# Side-chain preferences of a minibinder against a cupin type-2 domain-containing protein

Target sequence: MEQESANFQFENGIEWEDLGGGVRRQIMGYNDDIMMVKVRFETGGVGAPHTHPHSQVTYVASGIFKFTTDGETQIVRAGDGVYMKPGVLHGCECLEAGVVIDTFTPLRKDFL

Starting minibinder, 76 residues: MTEEEKEEIKREFLYRAARYRIKKGERKDVSAQAKQVASIALPEDQELVIRLFIESFYKALDEWEEEQKKRGKKKR

Here is the predicted structure of the unmutated complex.
Amino acid sequence: MEQESANFQFENGIEWEDLGGGVRRQIMGYNDDIMMVKVRFETGGVGAPHTHPHSQVTYVASGIFKFTTDGETQIVRAGDGVYMKPGVLHGCECLEAGVVIDTFTPLRKDFL
Amino acid sequence: MTEEEKEEIKREFLYRAARYRIKKGERKDVSAQAKQVASIALPEDQELVIRLFIESFYKALDEWEEEQKKRGKKKR
């Protein structure tokens, strides 16, 4: 069975999923091949380190983050991108409240 | 990267997550918090994250309590 979202995702019409610890998430579109997710962090919020077989790119829409991927840590801020290759351990800490946009291929089916 | 190195990185992040929550007053229901933290991981990986978060939480809580004792306790 294929998974597919509507064509448009309007922020004000979608409930935020509260992940606790200053982290909230909205799914912003998908099908079986791709998923985009918006994650909002309060200062001090943490994206727990984990791995998955999905390729992931992350765009920093606002704020400042300390991102770790594949054992490398960098400070990233609005306008910056991060690439997570399949299977890599990655996580982040929010240094200044903001938003990241995570895109996965294939979809993170476990979020549905 | 070795599995030992990966686990150390996980503990560092989970410790900071625990410190944030403890500072904000979230000092109870640690199992429920651990499940929230682990939800970003794949289902098959969540048990490890839960265990590491709980360990990190009690380490951070012990340290926070020691810090409170050292402050001399001018409280209102």

The binder's first helix lies across target Val46, Pro49 and Leu89 and reaches the glycine-rich turn at target Gly20 to Gly22. Its second helix meets target Leu19, and the following loop sits by target His50, His52 and Arg108. Structures and outcomes all come from a model's predictions, with nothing measured in a laboratory. Each design makes substitutions in the parent, the best binder so far, and is compared with it. Residues belong to the binder unless marked as the target's.

## The third helix, the first helix and the loops

The first design changes Pro43 to Phe and Asp45 to Gly, and by the model is far less likely to bind. In the third helix, residue 43 leaves target Asp110 for target His52, Pro53 and His54, while Gly45 has no steady partner. Ile40 loses its contacts with target His50 and Arg108, suggesting that the pair displaces the neighbouring loop.

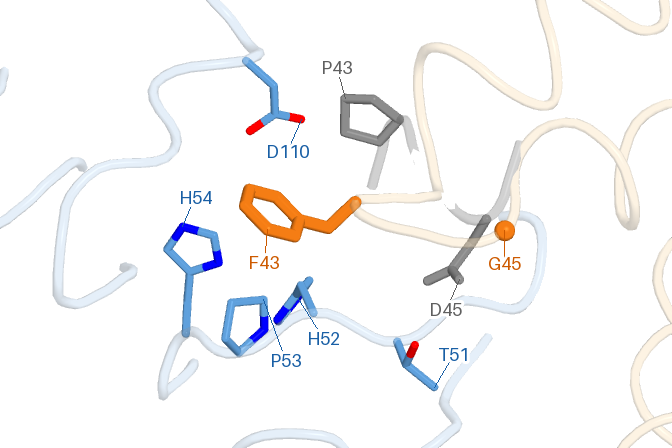
Pro43 to Phe and Asp45 to Gly, with the parent overlaid on the new pose, showing old side chains in gray, new in orange, and target Thr51 to His54 and Asp110 in blue. These views use one predicted model apiece and draw its polar contacts as dashes; the text follows the consensus of the predictions, so the two can differ.

Phe13 to Glu is predicted to diminish binding sharply. The first-helix ring rests against target Val46, Pro49, Thr68, Gly91 and Cys92, whereas the glutamate variant cannot be placed reliably. This largely nonpolar patch probably resists burying a charge.

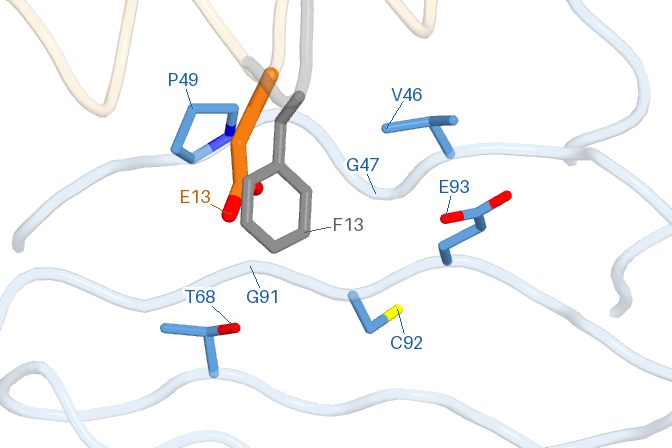
Phe13 to Glu among target Val46, Pro49, Thr68 and Cys92.

Ala41 to Pro makes binding much less likely in the model. The loop alanine only grazes target His50, Arg108 and Asp110, yet proline leaves the complex uncertain, perhaps by restricting the loop's backbone.

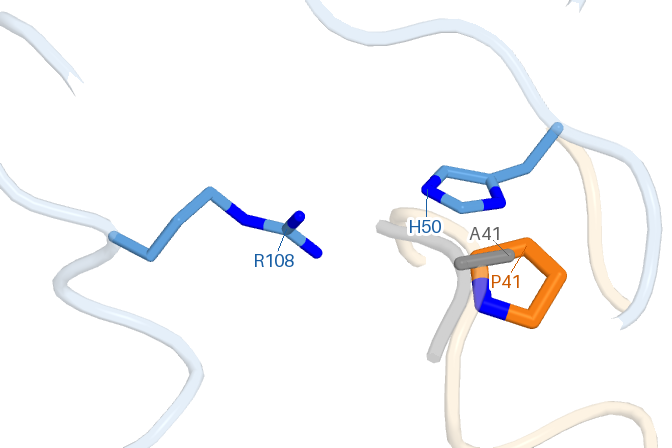
Ala41 to Pro beside target His50 and Arg108.

Met1 to Leu with Leu14 to Val greatly diminishes predicted binding. The terminal residue keeps target Asp70 and adds target Gly71, while position 14 loses a marginal contact with target Ala48. These small shifts do not explain the result.

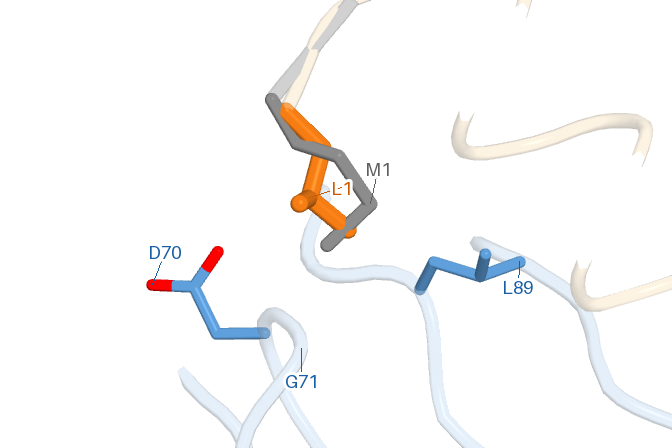
Met1 to Leu near target Asp70, Gly71 and Leu89.

## The first helix at the glycine-rich turn

Lys10 to Met with Tyr20 to Phe is predicted to boost binding, and this design becomes the parent. Met10 keeps lysine's partners, target Pro49 and Leu89, and may suit them better without a charge. Phe20 gives up a hydrogen bond to target Glu42 but adds target Thr43 and Gly45 to its packing on target Gly21 and Gly44. Lys24 now forms a salt bridge with target Glu42. Neither substitution can be credited alone.

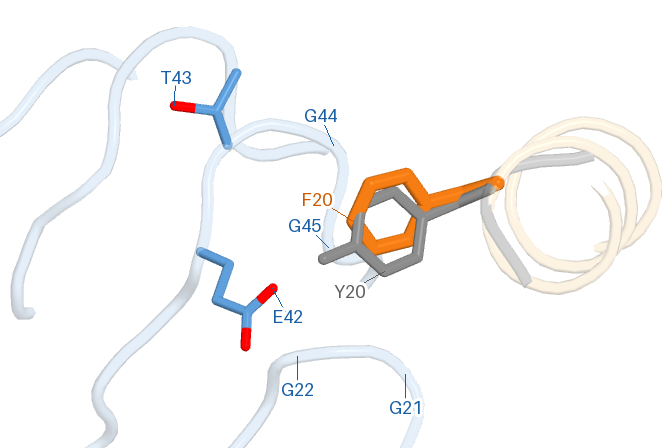
Tyr20 to Phe against target Gly21, Gly22 and Glu42 to Gly45.

With Arg21 to Tyr and Val49 to Ile, the model finds binding more likely, and both are carried forward. Arginine hydrogen-bonds to the backbone of target Leu19 and Gly20; tyrosine bonds to that of target Gly21 and still covers target Gly20 and Gly21. Glycines expose their backbone, which plausibly suits a flat ring. Ile49, in the third helix, only skims target Ala48 to His50, though it may contribute.

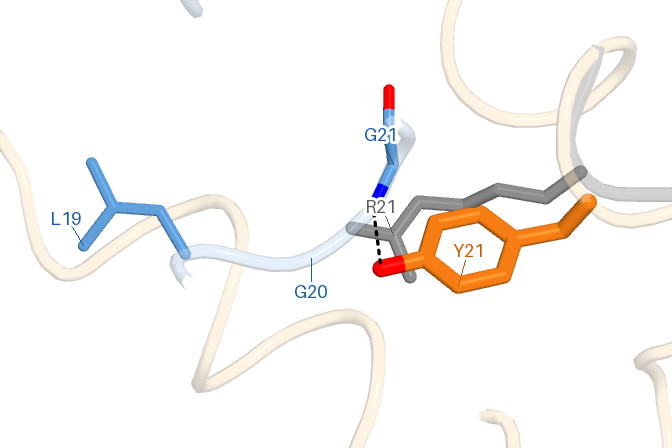
Arg21 to Tyr beside target Leu19, Gly20 and Gly21.

Tyr21 to Leu with Ile49 to Lys is far less likely to bind, by the model. No dependable arrangement emerges. Leucine cannot supply tyrosine's hydrogen bond, and lysine puts charge at a previously nonpolar position, so either could be responsible.

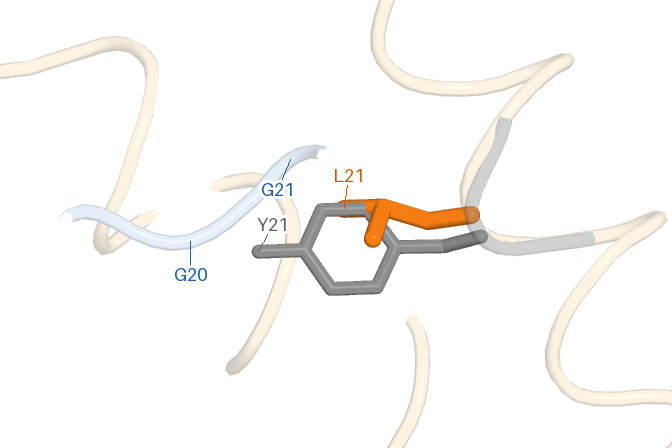
Tyr21 to Leu at target Gly20 and Gly21.

## The loop by the target histidines and the surrounding helices

Lys6 to Phe with Ile40 to Phe strongly diminishes modelled binding. Position 6 stays on target Leu89. Ile40 lies against target Gly47, Ala48 and His50, whereas Phe40 reaches target Leu19, Val23, Val39 and Phe41. Met10, Phe13 and Phe20 each lose a partner, so the added bulk may shift the first helix.

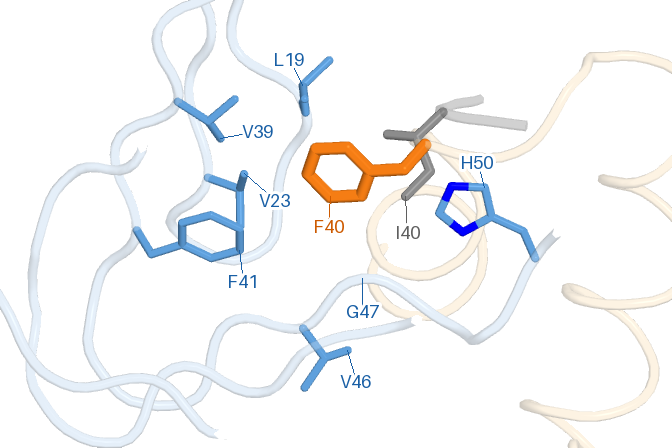
Ile40 to Phe among target Leu19, Val23, Val39, Phe41 and His50.

After Ile9 to Ala and Leu42 to Ser, the model rates binding much less likely. The parent sets Ile9 on target Leu89 and Leu42 on target His52. Shortening both leaves the binder's position unresolved, probably through lost nonpolar packing.

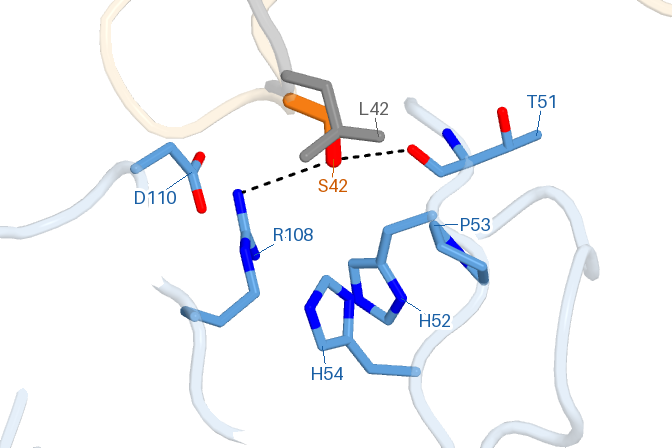
Leu42 to Ser near target His52, Arg108 and Asp110.

Leu42 to Phe alone is predicted to diminish binding greatly. The ring keeps target His52 and adds target Pro53, His54 and Asp110, while Asp45 gains hydrogen bonds to target Thr51. The contacts offer no explanation, and show that a wider footprint need not be better.

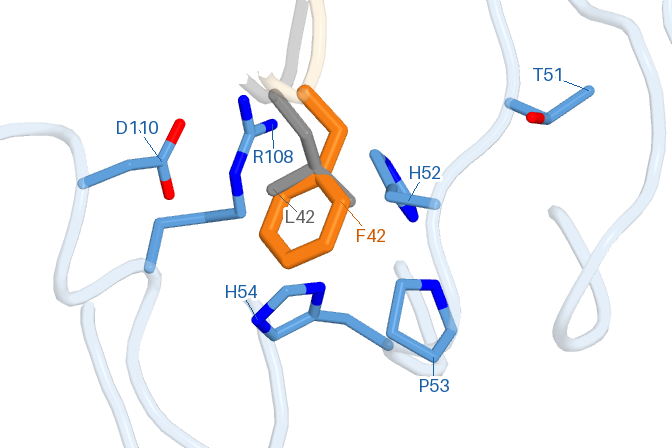
Leu42 to Phe beside target His52, Pro53, His54 and Asp110.

Asp45 to Thr leaves predicted binding about the same, and the parent is kept. Both side chains merely brush target Thr51, consistent with a peripheral position whose charge matters little.

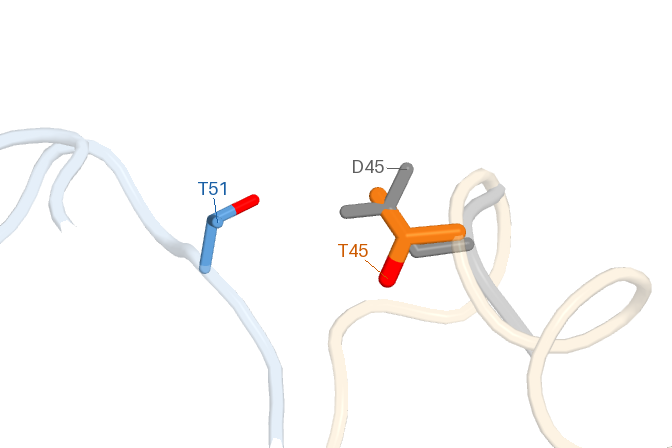
Asp45 to Thr next to target Thr51.

Met10 to Leu with Tyr21 to Leu, both in the first helix, makes binding far less likely by the model. Leu10 retains target Pro49 but loses target Leu89. Leu21 still touches target Gly21 but loses the hydrogen bond and target Gly20. Both designs containing Leu21 fare poorly, though neither isolates it.

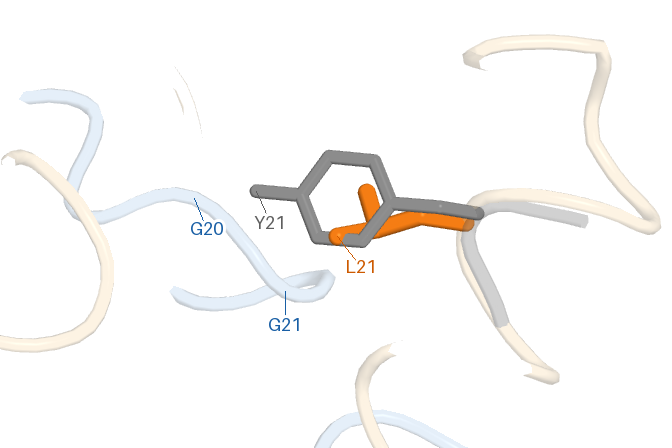
Tyr21 to Leu facing target Gly20 and Gly21.

Met1 to Phe with Ile40 to Tyr brings a steep fall in predicted binding. The parent's Met1 scarcely meets the target, while Ile40 packs by target His50 and bonds through its backbone to target Arg108. The variant has no trustworthy placement, possibly because a ring fits poorly at position 40.

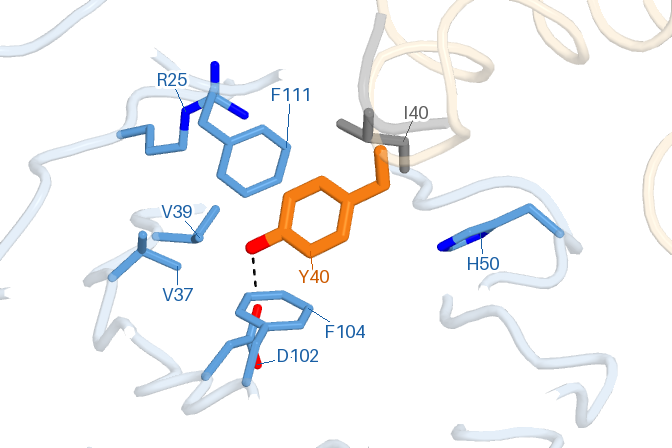
Ile40 to Tyr among target Arg25, Val39, His50, Asp102 and Phe104.

Ser39 to Trp with Ile40 to Trp is much less likely to bind, according to the model. Position 39, previously marginal at the second helix's end, now contacts target Leu19, Val23, Val39 and Gly47. Trp40 extends to target His90 through Cys92, and Phe20 loses target Gly45. Crowding is a possible cause.

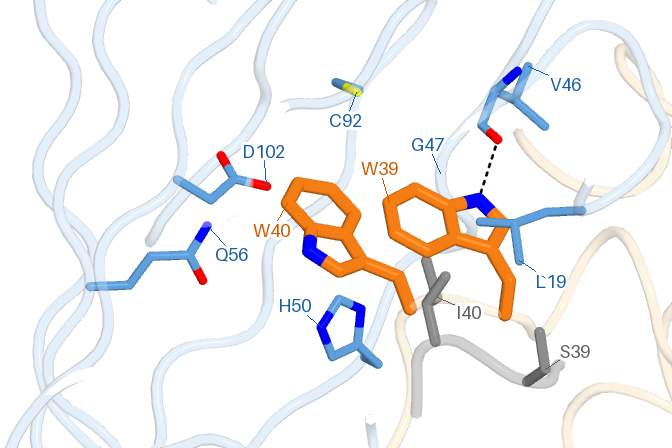
Ser39 to Trp and Ile40 to Trp near target Leu19, Gly47, His50 and Cys92.

## The middle of the first helix and the outlying contacts

Phe13 to Tyr boosts predicted binding and gives the new parent. The ring keeps its partners and adds target Lys66 and Glu93, with hydrogen bonds to the target Thr68 side chain and the backbone of target Lys66 and Thr68. Only a hydroxyl is added, so the gain probably comes from polar anchoring on top of preserved packing.

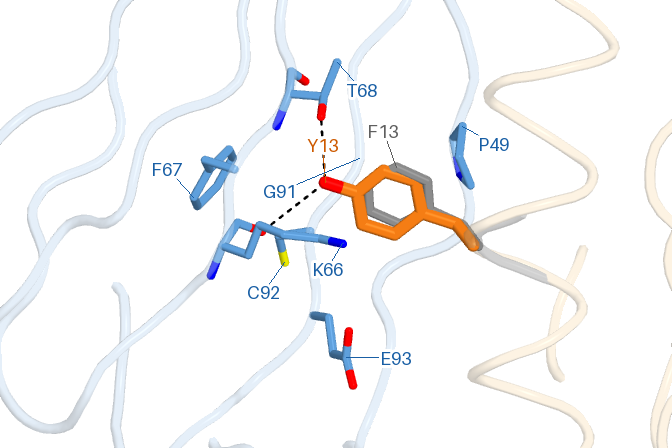
Phe13 to Tyr among target Pro49, Lys66, Thr68 and Glu93.

Phe20 to Leu with Leu42 to Lys is expected to diminish binding severely. Of the ring's broad contact area, Leu20 retains only target Gly44. Lys42 stays on target His52 but trades target Asp110 for target Pro53. Lost cover over the glycines may matter, although the two effects cannot be separated.

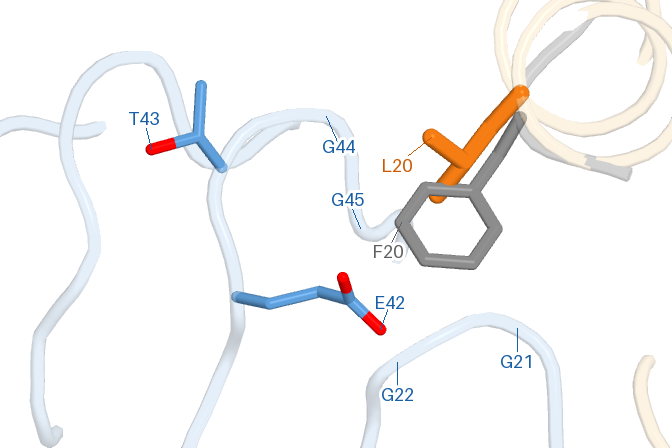
Phe20 to Leu against target Gly21, Gly22 and Glu42 to Gly45.

With Arg16 to His and Ser39 to Leu, the model finds binding about as likely as before, and neither is retained. His16 touches target Glu93 without arginine's salt bridge, while Leu39 firms up a faint contact with target Leu19. The bridge may be dispensable, or the changes may offset each other.

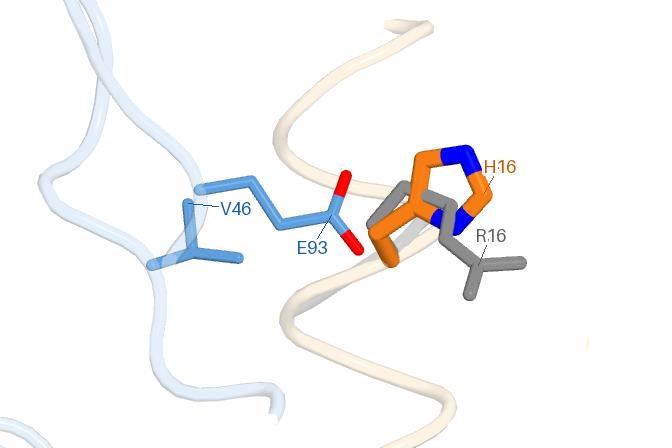
Arg16 to His beside target Val46 and Glu93.

Tyr13 to His with Leu14 to Asp leaves the design far less likely to bind, by the model. Its docking is uncertain. Histidine probably cannot reproduce tyrosine's reach and packing, and aspartate introduces charge where leucine lightly meets target Ala48.

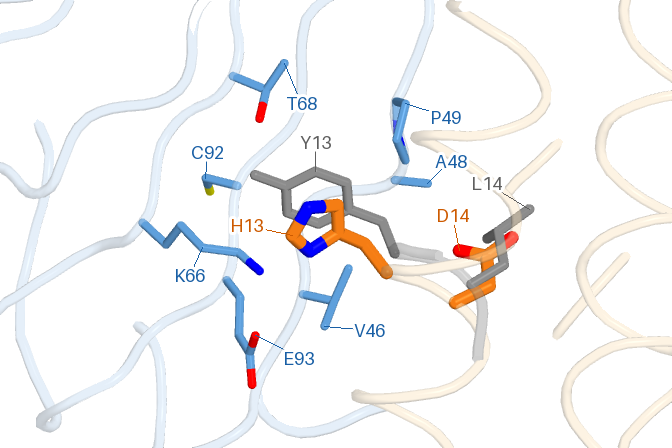
Tyr13 to His and Leu14 to Asp, overlaid on the parent's pose, near target Ala48, Pro49, Lys66 and Thr68.

Tyr13 to Arg with Gln36 to Arg sharply diminishes computed binding. Arg13 keeps target Pro49 and a hydrogen bond to target Thr68 but loses the ring's other packing. Arg36, in the second helix, stays on target Leu19 and adds target Gly20. A hydrogen bond at position 13 seems not to replace the ring, though Arg36 may share responsibility.

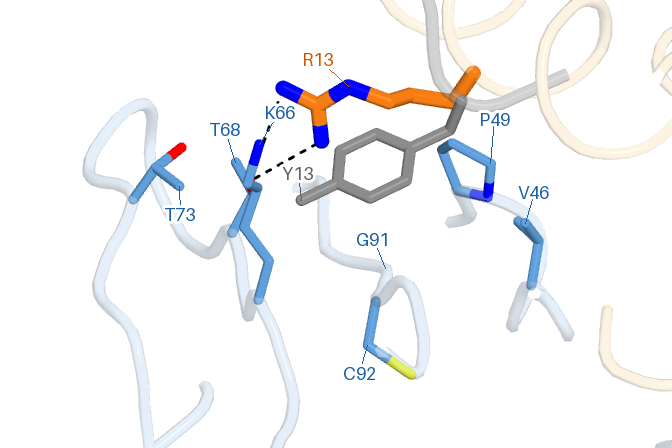
Tyr13 to Arg among target Val46, Pro49, Lys66 and Thr68.

## The whole interface

The best design carries Lys10 to Met, Phe13 to Tyr, Tyr20 to Phe, Arg21 to Tyr and Val49 to Ile. By the model, it has a confident interface and is far more likely to bind than the start.

Final sequence: MTEEEKEEIMREYLYRAARFYIKKGERKDVSAQAKQVASIALPEDQELIIRLFIESFYKALDEWEEEQKKRGKKKR

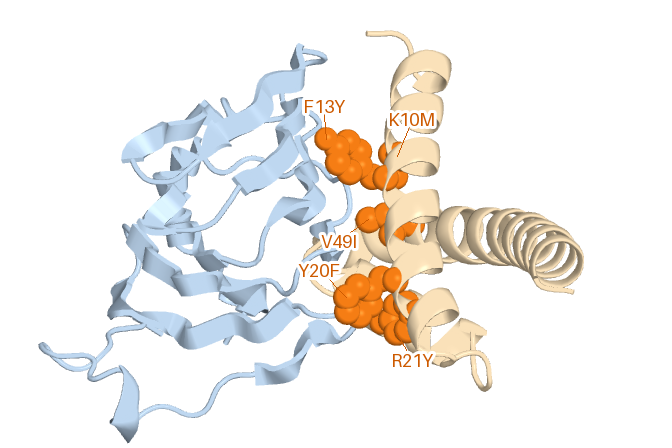
The final complex, with the target pale blue, the binder pale orange and side chains that differ from the start as orange spheres.

The predictions favor an aromatic face on the first helix. Its best-supported feature is Tyr13, which covers target Val46 and Pro49 while hydrogen-bonding to target Lys66 and Thr68. Phe20 and Tyr21 over the target glycines, Ile9 and Met10 by target Leu89, and Ile49 are also favored, though on evidence from paired substitutions. Salt bridges from Glu12, Arg16 and Lys24 to target Lys66, Glu93 and Glu42, respectively, border this face.

By the target histidines, the predictions favor moderate aliphatic side chains, Ile40 and Leu42, around a small Ala41. They argue against aromatic bulk at positions 40 and 42, proline at 41, charge at 13, and leucine in place of the rings at 20 and 21.